Q: What are the two sequences?

A: The target is a Lar family restriction alleviation protein from Dorea, possibly just one domain: MKYSERLKPCPFCGKKAEFRTNTTGTNGENFKYRFNIRCRNCGMNSSHIYGVEITFRNGDFVIIEDESDKAVEEWNRRAEDGKTD

The starting antibody Fv is: VH: EVQLVESGGALVQPGRSLRLSCAASGFTFSRSDMHWVRQAPGKGLEWVSGISTSGSTIGYADSVKGRFTISRDNAKNSLYLQVNSLRAEDTALYYCVKGLGDSSDPSYLHHALAYWGQGTLVTVSS VL: DIVMTQFPLSLPVTPGEPASISCRSSQSPGLKVDLQIVDWYLQKPGQSPQLLIYLADNRFSGVPDRFSGSGSGTDFTLKISRVEAEDVGVYYCMQELPPYTFGQGTRLEIK

Co-folded model of the target and the binder:
Amino acid sequence: MKYSERLKPCPFCGKKAEFRTNTTGTNGENFKYRFNIRCRNCGMNSSHIYGVEITFRNGDFVIIEDESDKAVEEWNRRAEDGKTD
Amino acid sequence: EVQLVESGGALVQPGRSLRLSCAASGFTFSRSDMHWVRQAPGKGLEWVSGISTSGSTIGYADSVKGRFTISRDNAKNSLYLQVNSLRAEDTALYYCVKGLGDSSDPSYLHHALAYWGQGTLVTVSS
Amino acid sequence: DIVMTQFPLSLPVTPGEPASISCRSSQSPGLKVDLQIVDWYLQKPGQSPQLLIYLADNRFSGVPDRFSGSGSGTDFTLKISRVEAEDVGVYYCMQELPPYTFGQGTRLEIK
């Protein structure tokens, strides 16, 4: 099951949401990737920009920080809260 | 004007070593990530290695790990690739490549391969 | 390593007609979100490669607006709205999650 299938439909228009990578970079040691969640139909964005930070140790890929679960949780909470907020 | 001039390519026997060099000008070398990309004759592109502005973050393709070493000398505006234990499959034109980003803008850095040299040819044959 | 698969591998086009090249990435092992950002390059006959599109949909400086990129996740597309003779060459996609990997190339020809 793809990780993106955990996203509930857009709270505004009910269509599919997707992860969208914004930027990539390095700060001299680590690679930082920034992403948000966006509705492909109406353009509604997640309230925050989230990050994944990785490095290489002896040439091997290592994840230092990954905000993916936080991003999904906050998006899905907004989808539910659209009824009560 | 960004200029990248590679040198050090040669015809060598398997198992030998070479040191490839790239002389850079027309930009602030110390603010750009640098890369080596190779292309075997009649084949596609293969990223070989990359090095961050300070040299603290280095990546290699799996095909060259343990045999190739990338380095840079920011005082001499030079990028290097030490290529050891050469094999026939390392035969290629080796490009020096400047990344798109500039470290003076740390909020917008990325690794697209913006400027390419003309390449230096390494031929490994017995 | 992330595998980049291009389609088609050979693309004969009549001048003035549109062209479309697709690139699909494998999923990155160990990551939950597909963070592949794809750049597009053109290698004209006898020349070094040149950057066309970065971050999936941004044209590099000097690239004509007939070139456009799109896509996200694992599926990316380069489009040429109206092919010109100077567009002949091999097009490569590349993903920017180290180790960087290229697609096999798409050879565009004028027929």

Q: Where does it sit?

A: Numbering runs sequentially along each chain. Antibody residues are marked VH or VL, and unmarked ones are the target's. VH meets the stretch from Gly25 to Phe31. VL covers a hydrophobic strand surface including Tyr33, Phe35, Phe56 and Phe61, and reaches helical Tyr3 and Asp69. All structures and binding changes here are computed predictions, not observations. Each variant is compared with the template, the best design so far.

Q: What do VH p.Ser52Met and p.Leu109Asn do?

A: The modelled interface improves, making this the template. In CDR-H2, serine only grazes Gly28, whereas the longer methionine lies along Thr26, Gly28, Glu29 and Asn30. In CDR-H3, asparagine loses leucine's backbone hydrogen bond to Gly25. Added packing may outweigh that loss, though neither substitution is tested alone.

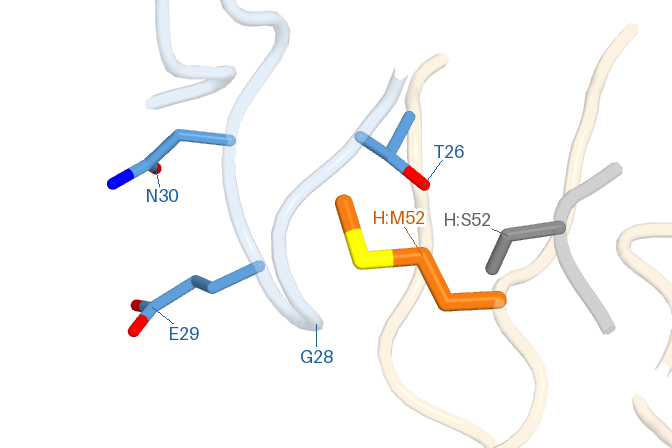
VH p.Ser52Met beside Thr26, Gly28, Glu29 and Asn30, with the old side chain gray, the new orange and target residues blue. Dashes in these pictures mark polar contacts in a single prediction; only those that persist from model to model count as bonds in the text.

Q: And VH p.Ser54Trp with p.Gly59Glu?

A: They are expected to hurt. Tryptophan gives up serine's faint touch on Gly28 and finds no steady partner. Glutamate brushes Phe31 instead of Phe56 and Phe61, bringing charge near an aromatic surface that probably suits it poorly.

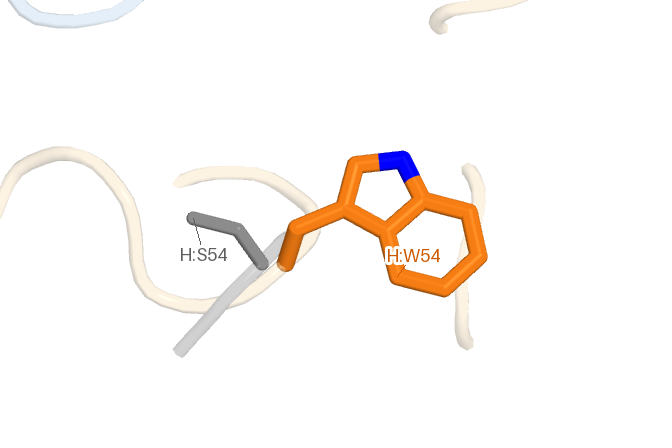
VH p.Ser54Trp, with the old binder overlaid on the new pose and no target residue near enough to draw.

Q: What about VH p.Asp33Tyr and p.Tyr108Glu?

A: The pair is predicted to be harmless, and the template stands. Tyrosine in CDR-H1 keeps aspartate's hydrogen bond to Thr26 and adds packing there. VH position 108 goes from no steady contact to skimming Thr24 and Gly25, so little is at stake.

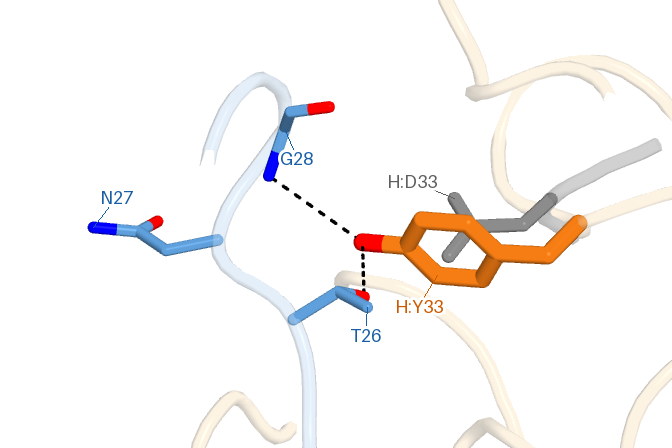
VH p.Asp33Tyr near Thr26, Asn27 and Gly28.

Q: How do VH p.Met52Tyr and p.Tyr108Ser fare?

A: They are predicted to be tolerated, without gain. The ring keeps Thr26 and trades methionine's other partners for Phe31, while VH Thr57 picks up Glu29, perhaps compensating. VH position 108 has no steady contact either way.

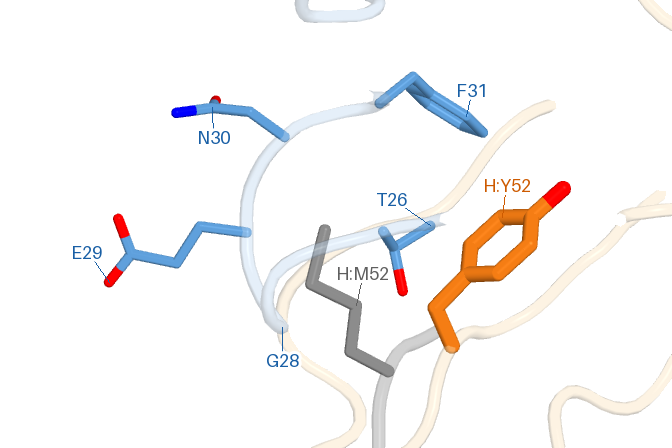
VH p.Met52Tyr with Thr26 and Gly28 through Phe31.

Q: What comes of VL p.Lys32Arg, p.Leu97Val and p.Pro98Ile?

A: The modelled interface deteriorates. Arginine in CDR-L1 keeps lysine's salt bridge to Asp69 and adds one to Asp66, but approaches the like-charged Arg6. In CDR-L3, the shorter valine loosens leucine's hold on Tyr33, and isoleucine retains proline's Phe31 contact while losing Ile54 and Phe61. Repulsion and thinner packing could both contribute.

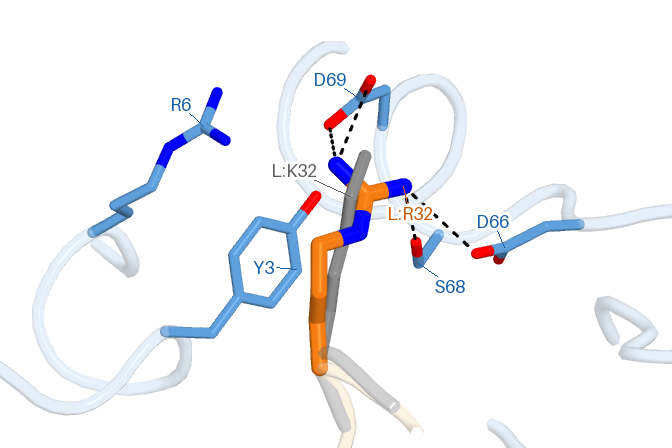
VL p.Lys32Arg among Tyr3, Arg6, Asp66, Ser68 and Asp69.

Q: And VL p.Leu55Val, p.Glu96Arg and p.Pro98Met?

A: This variant underperforms in silico. Valine in CDR-L2 stays peripheral, like leucine. Arginine preserves glutamate's hydrogen bond to Thr24 but not the backbone bond to Tyr33, and methionine exchanges Ile54 and Phe61 for Phe56. VH also loses contacts with Thr26, so the cost is hard to place.

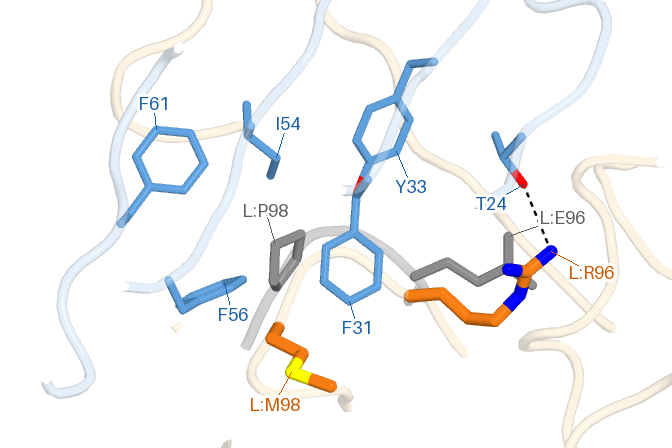
VL p.Pro98Met and p.Glu96Arg with Thr24, Phe31, Tyr33, Ile54, Phe56 and Phe61.

Q: What about VH p.Ser56Ile with VL p.Gly30Asp and p.Pro98Gly?

A: The combination is predicted to be damaging. Isoleucine remains marginal, skimming Glu29 rather than Gly28. Aspartate reaches Phe61, where glycine only grazed Ile63. Without proline's ring, VL position 98 hardly engages the hydrophobic surface, and CDR-L3 may become floppier.

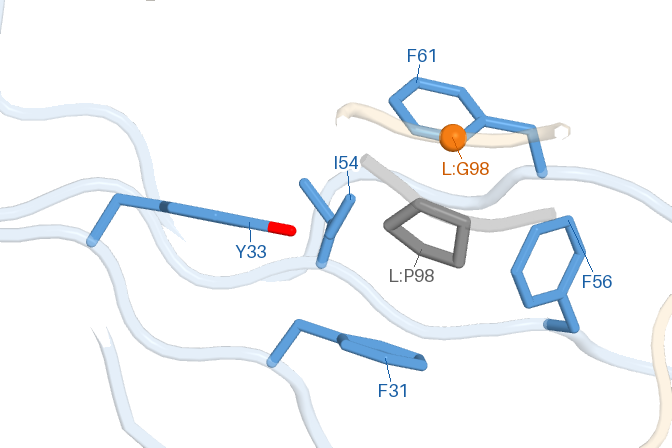
VL p.Pro98Gly facing Phe31, Tyr33, Ile54, Phe56 and Phe61.

Q: How about VH p.His111Tyr with VL p.Val33Leu and p.Pro98Phe?

A: Binding is expected to suffer. Tyrosine keeps Phe31 and Tyr33 and bonds to the Lys32 backbone, but abandons histidine's contacts from Thr24 to Thr26. Leucine loses valine's aromatic neighbours Tyr3, Phe19 and Phe35, and phenylalanine swaps Ile54 and Phe61 for Phe56. The larger side chains seem to fit less snugly.

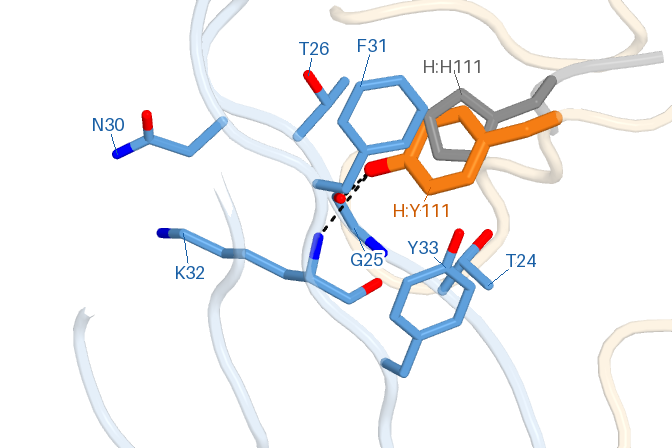
VH p.His111Tyr beside Thr24 through Thr26 and Asn30 through Tyr33.

Q: What do VH p.Ser54Glu, VL p.Ile37Pro and VL p.Leu97Glu bring?

A: They are predicted to be harmful. VH Glu54 sits closer against Gly28, and proline trades isoleucine's Thr21 contact for Tyr33. VL Glu97 hardly reaches Tyr33, where leucine rested, and a carboxylate is probably a poor partner for that ring.

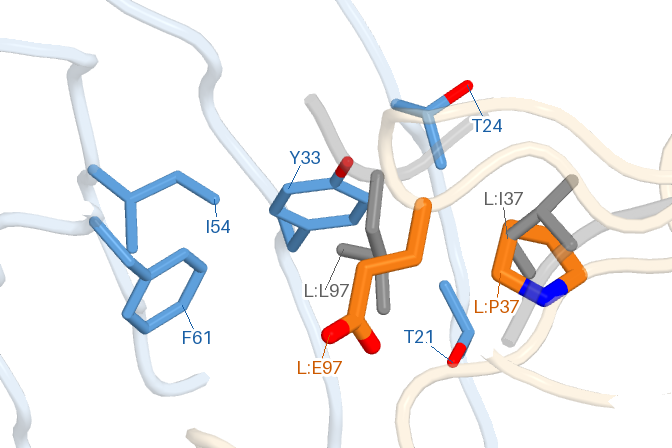
VL p.Ile37Pro and p.Leu97Glu with Thr21, Thr24, Tyr33, Ile54 and Phe61.

Q: And VL p.Ile37Val, p.Leu97Gly and p.Pro98Met?

A: In silico, they underperform. Valine preserves the contacts with Thr21 and Thr24, but glycine has no side chain to cover Tyr33, and methionine loses Ile54. Weaker CDR-L3 packing is a plausible cause.

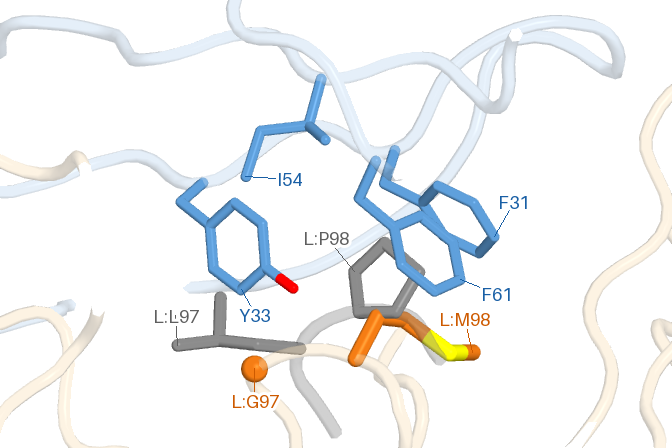
VL p.Pro98Met and p.Leu97Gly near Phe31, Tyr33, Ile54 and Phe61.

Q: What happens with VL p.Leu35Glu and p.Pro99Ser?

A: The modelled interface deteriorates. Leucine nestles among Tyr33, Phe35 and Val52, and proline rests against Phe61, but neither replacement holds a steady contact. These nonpolar surfaces apparently offer polar side chains little.

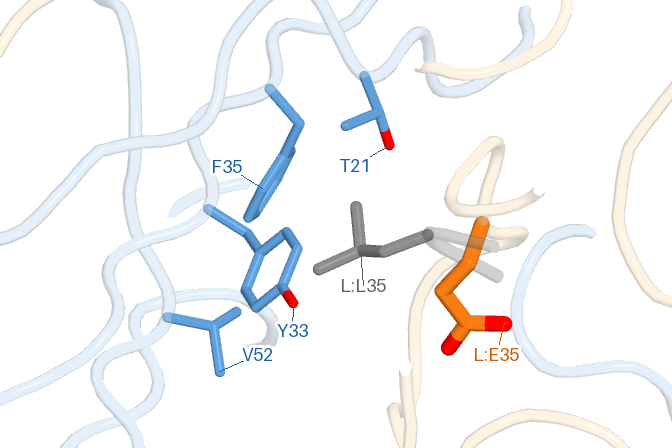
VL p.Leu35Glu with Thr21, Tyr33, Phe35 and Val52.

Q: How do VH p.Gly59Ser, VL p.Lys32Trp and VL p.Pro98Leu compare?

A: Together they are expected to hurt. Tryptophan spreads onto Val52, Phe61, Ile63 and Asp66 but forfeits the Asp69 salt bridge. Serine loses glycine's light contacts, and leucine keeps only Phe31. Tryptophan's broader coverage seems not to repay those losses.

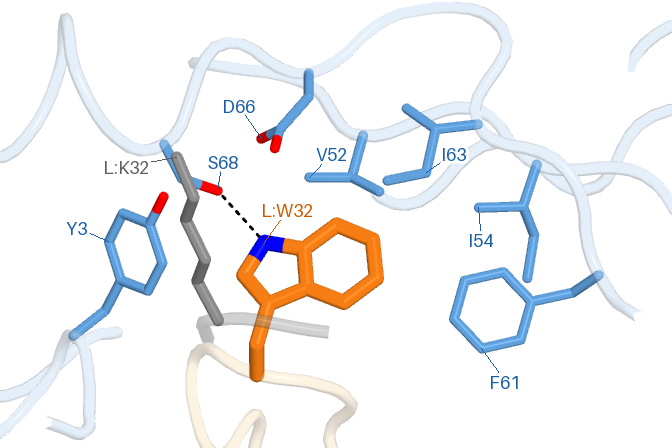
VL p.Lys32Trp among Tyr3, Val52, Ile54, Phe61, Ile63, Asp66 and Ser68.

Q: What about VH p.Met52Ser, VH p.His111Met and VL p.Glu96Gly?

A: The set is predicted to be tolerated, leaving the template unchanged. Serine loses methionine's contacts, VH Met111 keeps only Thr24 and Gly25, and glycine drops the hydrogen bonds to Thr24 and Tyr33. The contacts do not explain why this costs so little, but none of the replaced residues looks indispensable.

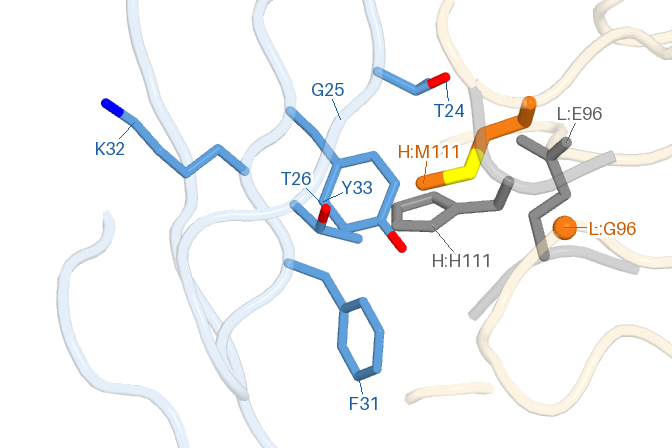
VH p.His111Met and VL p.Glu96Gly with Thr24 through Thr26 and Phe31 through Tyr33.

Q: And VL p.Lys32Tyr with p.Glu96Phe?

A: The prediction is that they are damaging. Tyrosine keeps Tyr3 and meets Asp66 but has no charge to pair with Asp69. Phenylalanine keeps the backbone bond to Tyr33 while merely leaning on Thr24. Since VL Glu96 appears dispensable, the lost salt bridge or the added bulk may be responsible.

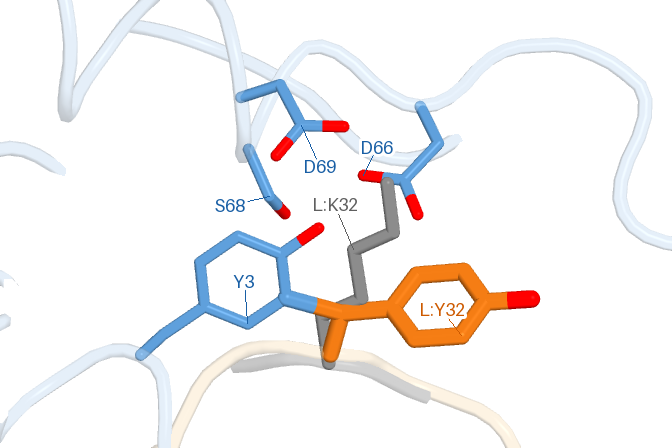
VL p.Lys32Tyr near Tyr3, Asp66, Ser68 and Asp69.

Q: What do VH p.Ser54Ala and VL p.Ile37Leu do?

A: They are predicted to be harmless but no help, although the pose shifts. Alanine moves from serine's place by Gly28 to a backbone hydrogen bond with Glu29, and leucine leaves Thr21 and Thr24 for Tyr33. VH gains bonds to Glu29 and loses contacts with Thr26, apparently an even trade.

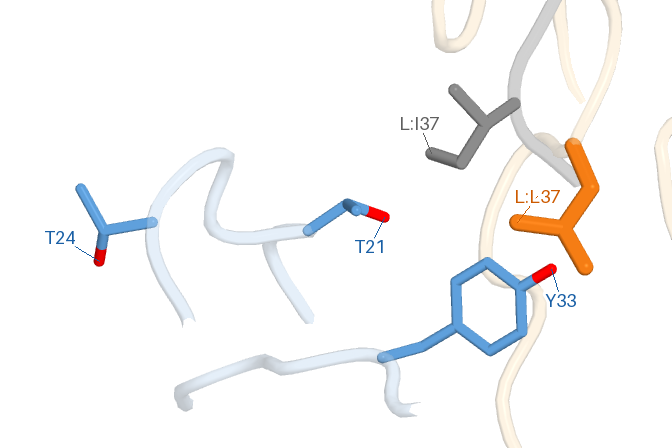
VL p.Ile37Leu with Thr21, Thr24 and Tyr33.

Q: How about VH p.His111Met with VL p.Gly30Asp and p.Leu97Phe?

A: This variant outperforms the template in silico and replaces it. Phenylalanine extends leucine's Tyr33 contact to Ile54, Phe56 and Phe61. Methionine still covers Thr24 through Thr26 and Phe31, though it loses Tyr33 and the Gly25 hydrogen bond, and aspartate reaches Phe61. Those two also occur in variants that bring no gain, so the ring's fit among aromatic neighbours is the likeliest contributor, though it is not isolated.

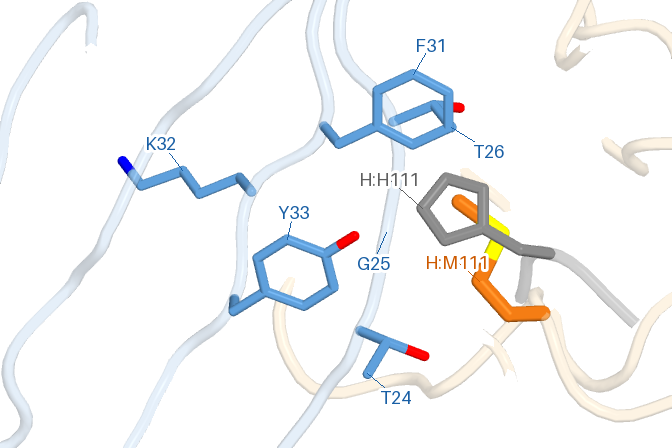
VH p.His111Met beside Thr24 through Thr26 and Phe31 through Tyr33.

Q: Which design is best overall?

A: That one, carrying VH p.Ser52Met, p.Leu109Asn and p.His111Met with VL p.Gly30Asp and p.Leu97Phe. It is predicted to be far better than the start, with moderate confidence in the interface: VH: EVQLVESGGALVQPGRSLRLSCAASGFTFSRSDMHWVRQAPGKGLEWVSGIMTSGSTIGYADSVKGRFTISRDNAKNSLYLQVNSLRAEDTALYYCVKGLGDSSDPSYNHMALAYWGQGTLVTVSS VL: DIVMTQFPLSLPVTPGEPASISCRSSQSPDLKVDLQIVDWYLQKPGQSPQLLIYLADNRFSGVPDRFSGSGSGTDFTLKISRVEAEDVGVYYCMQEFPPYTFGQGTRLEIK

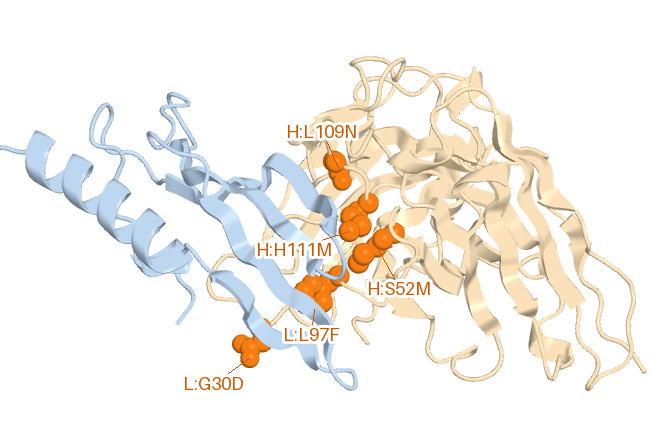
The final complex, with the target pale blue, the binder pale orange and side chains differing from the start as orange spheres.

Q: What does this target want from a binder?

A: The predictions favor nonpolar coverage of its strands: phenylalanine at VL 97 against Tyr33, Ile54, Phe56 and Phe61, proline at VL 98 by Phe31, and VL Val33 and Leu35 on the adjoining aromatics. They also favor lysine at VL 32, paired with Asp69. Methionines suit VH 52 and 111 along the stretch from Thr24 to Phe31, which seems more forgiving, with VH Asp33 and Asn109 hydrogen bonding to Thr26 and Thr24.

They argue against small or charged residues at VL 97, charge at VL 35, and replacing VL Lys32 or Pro98. Every variant with such a change fares worse in the models, though always alongside other substitutions.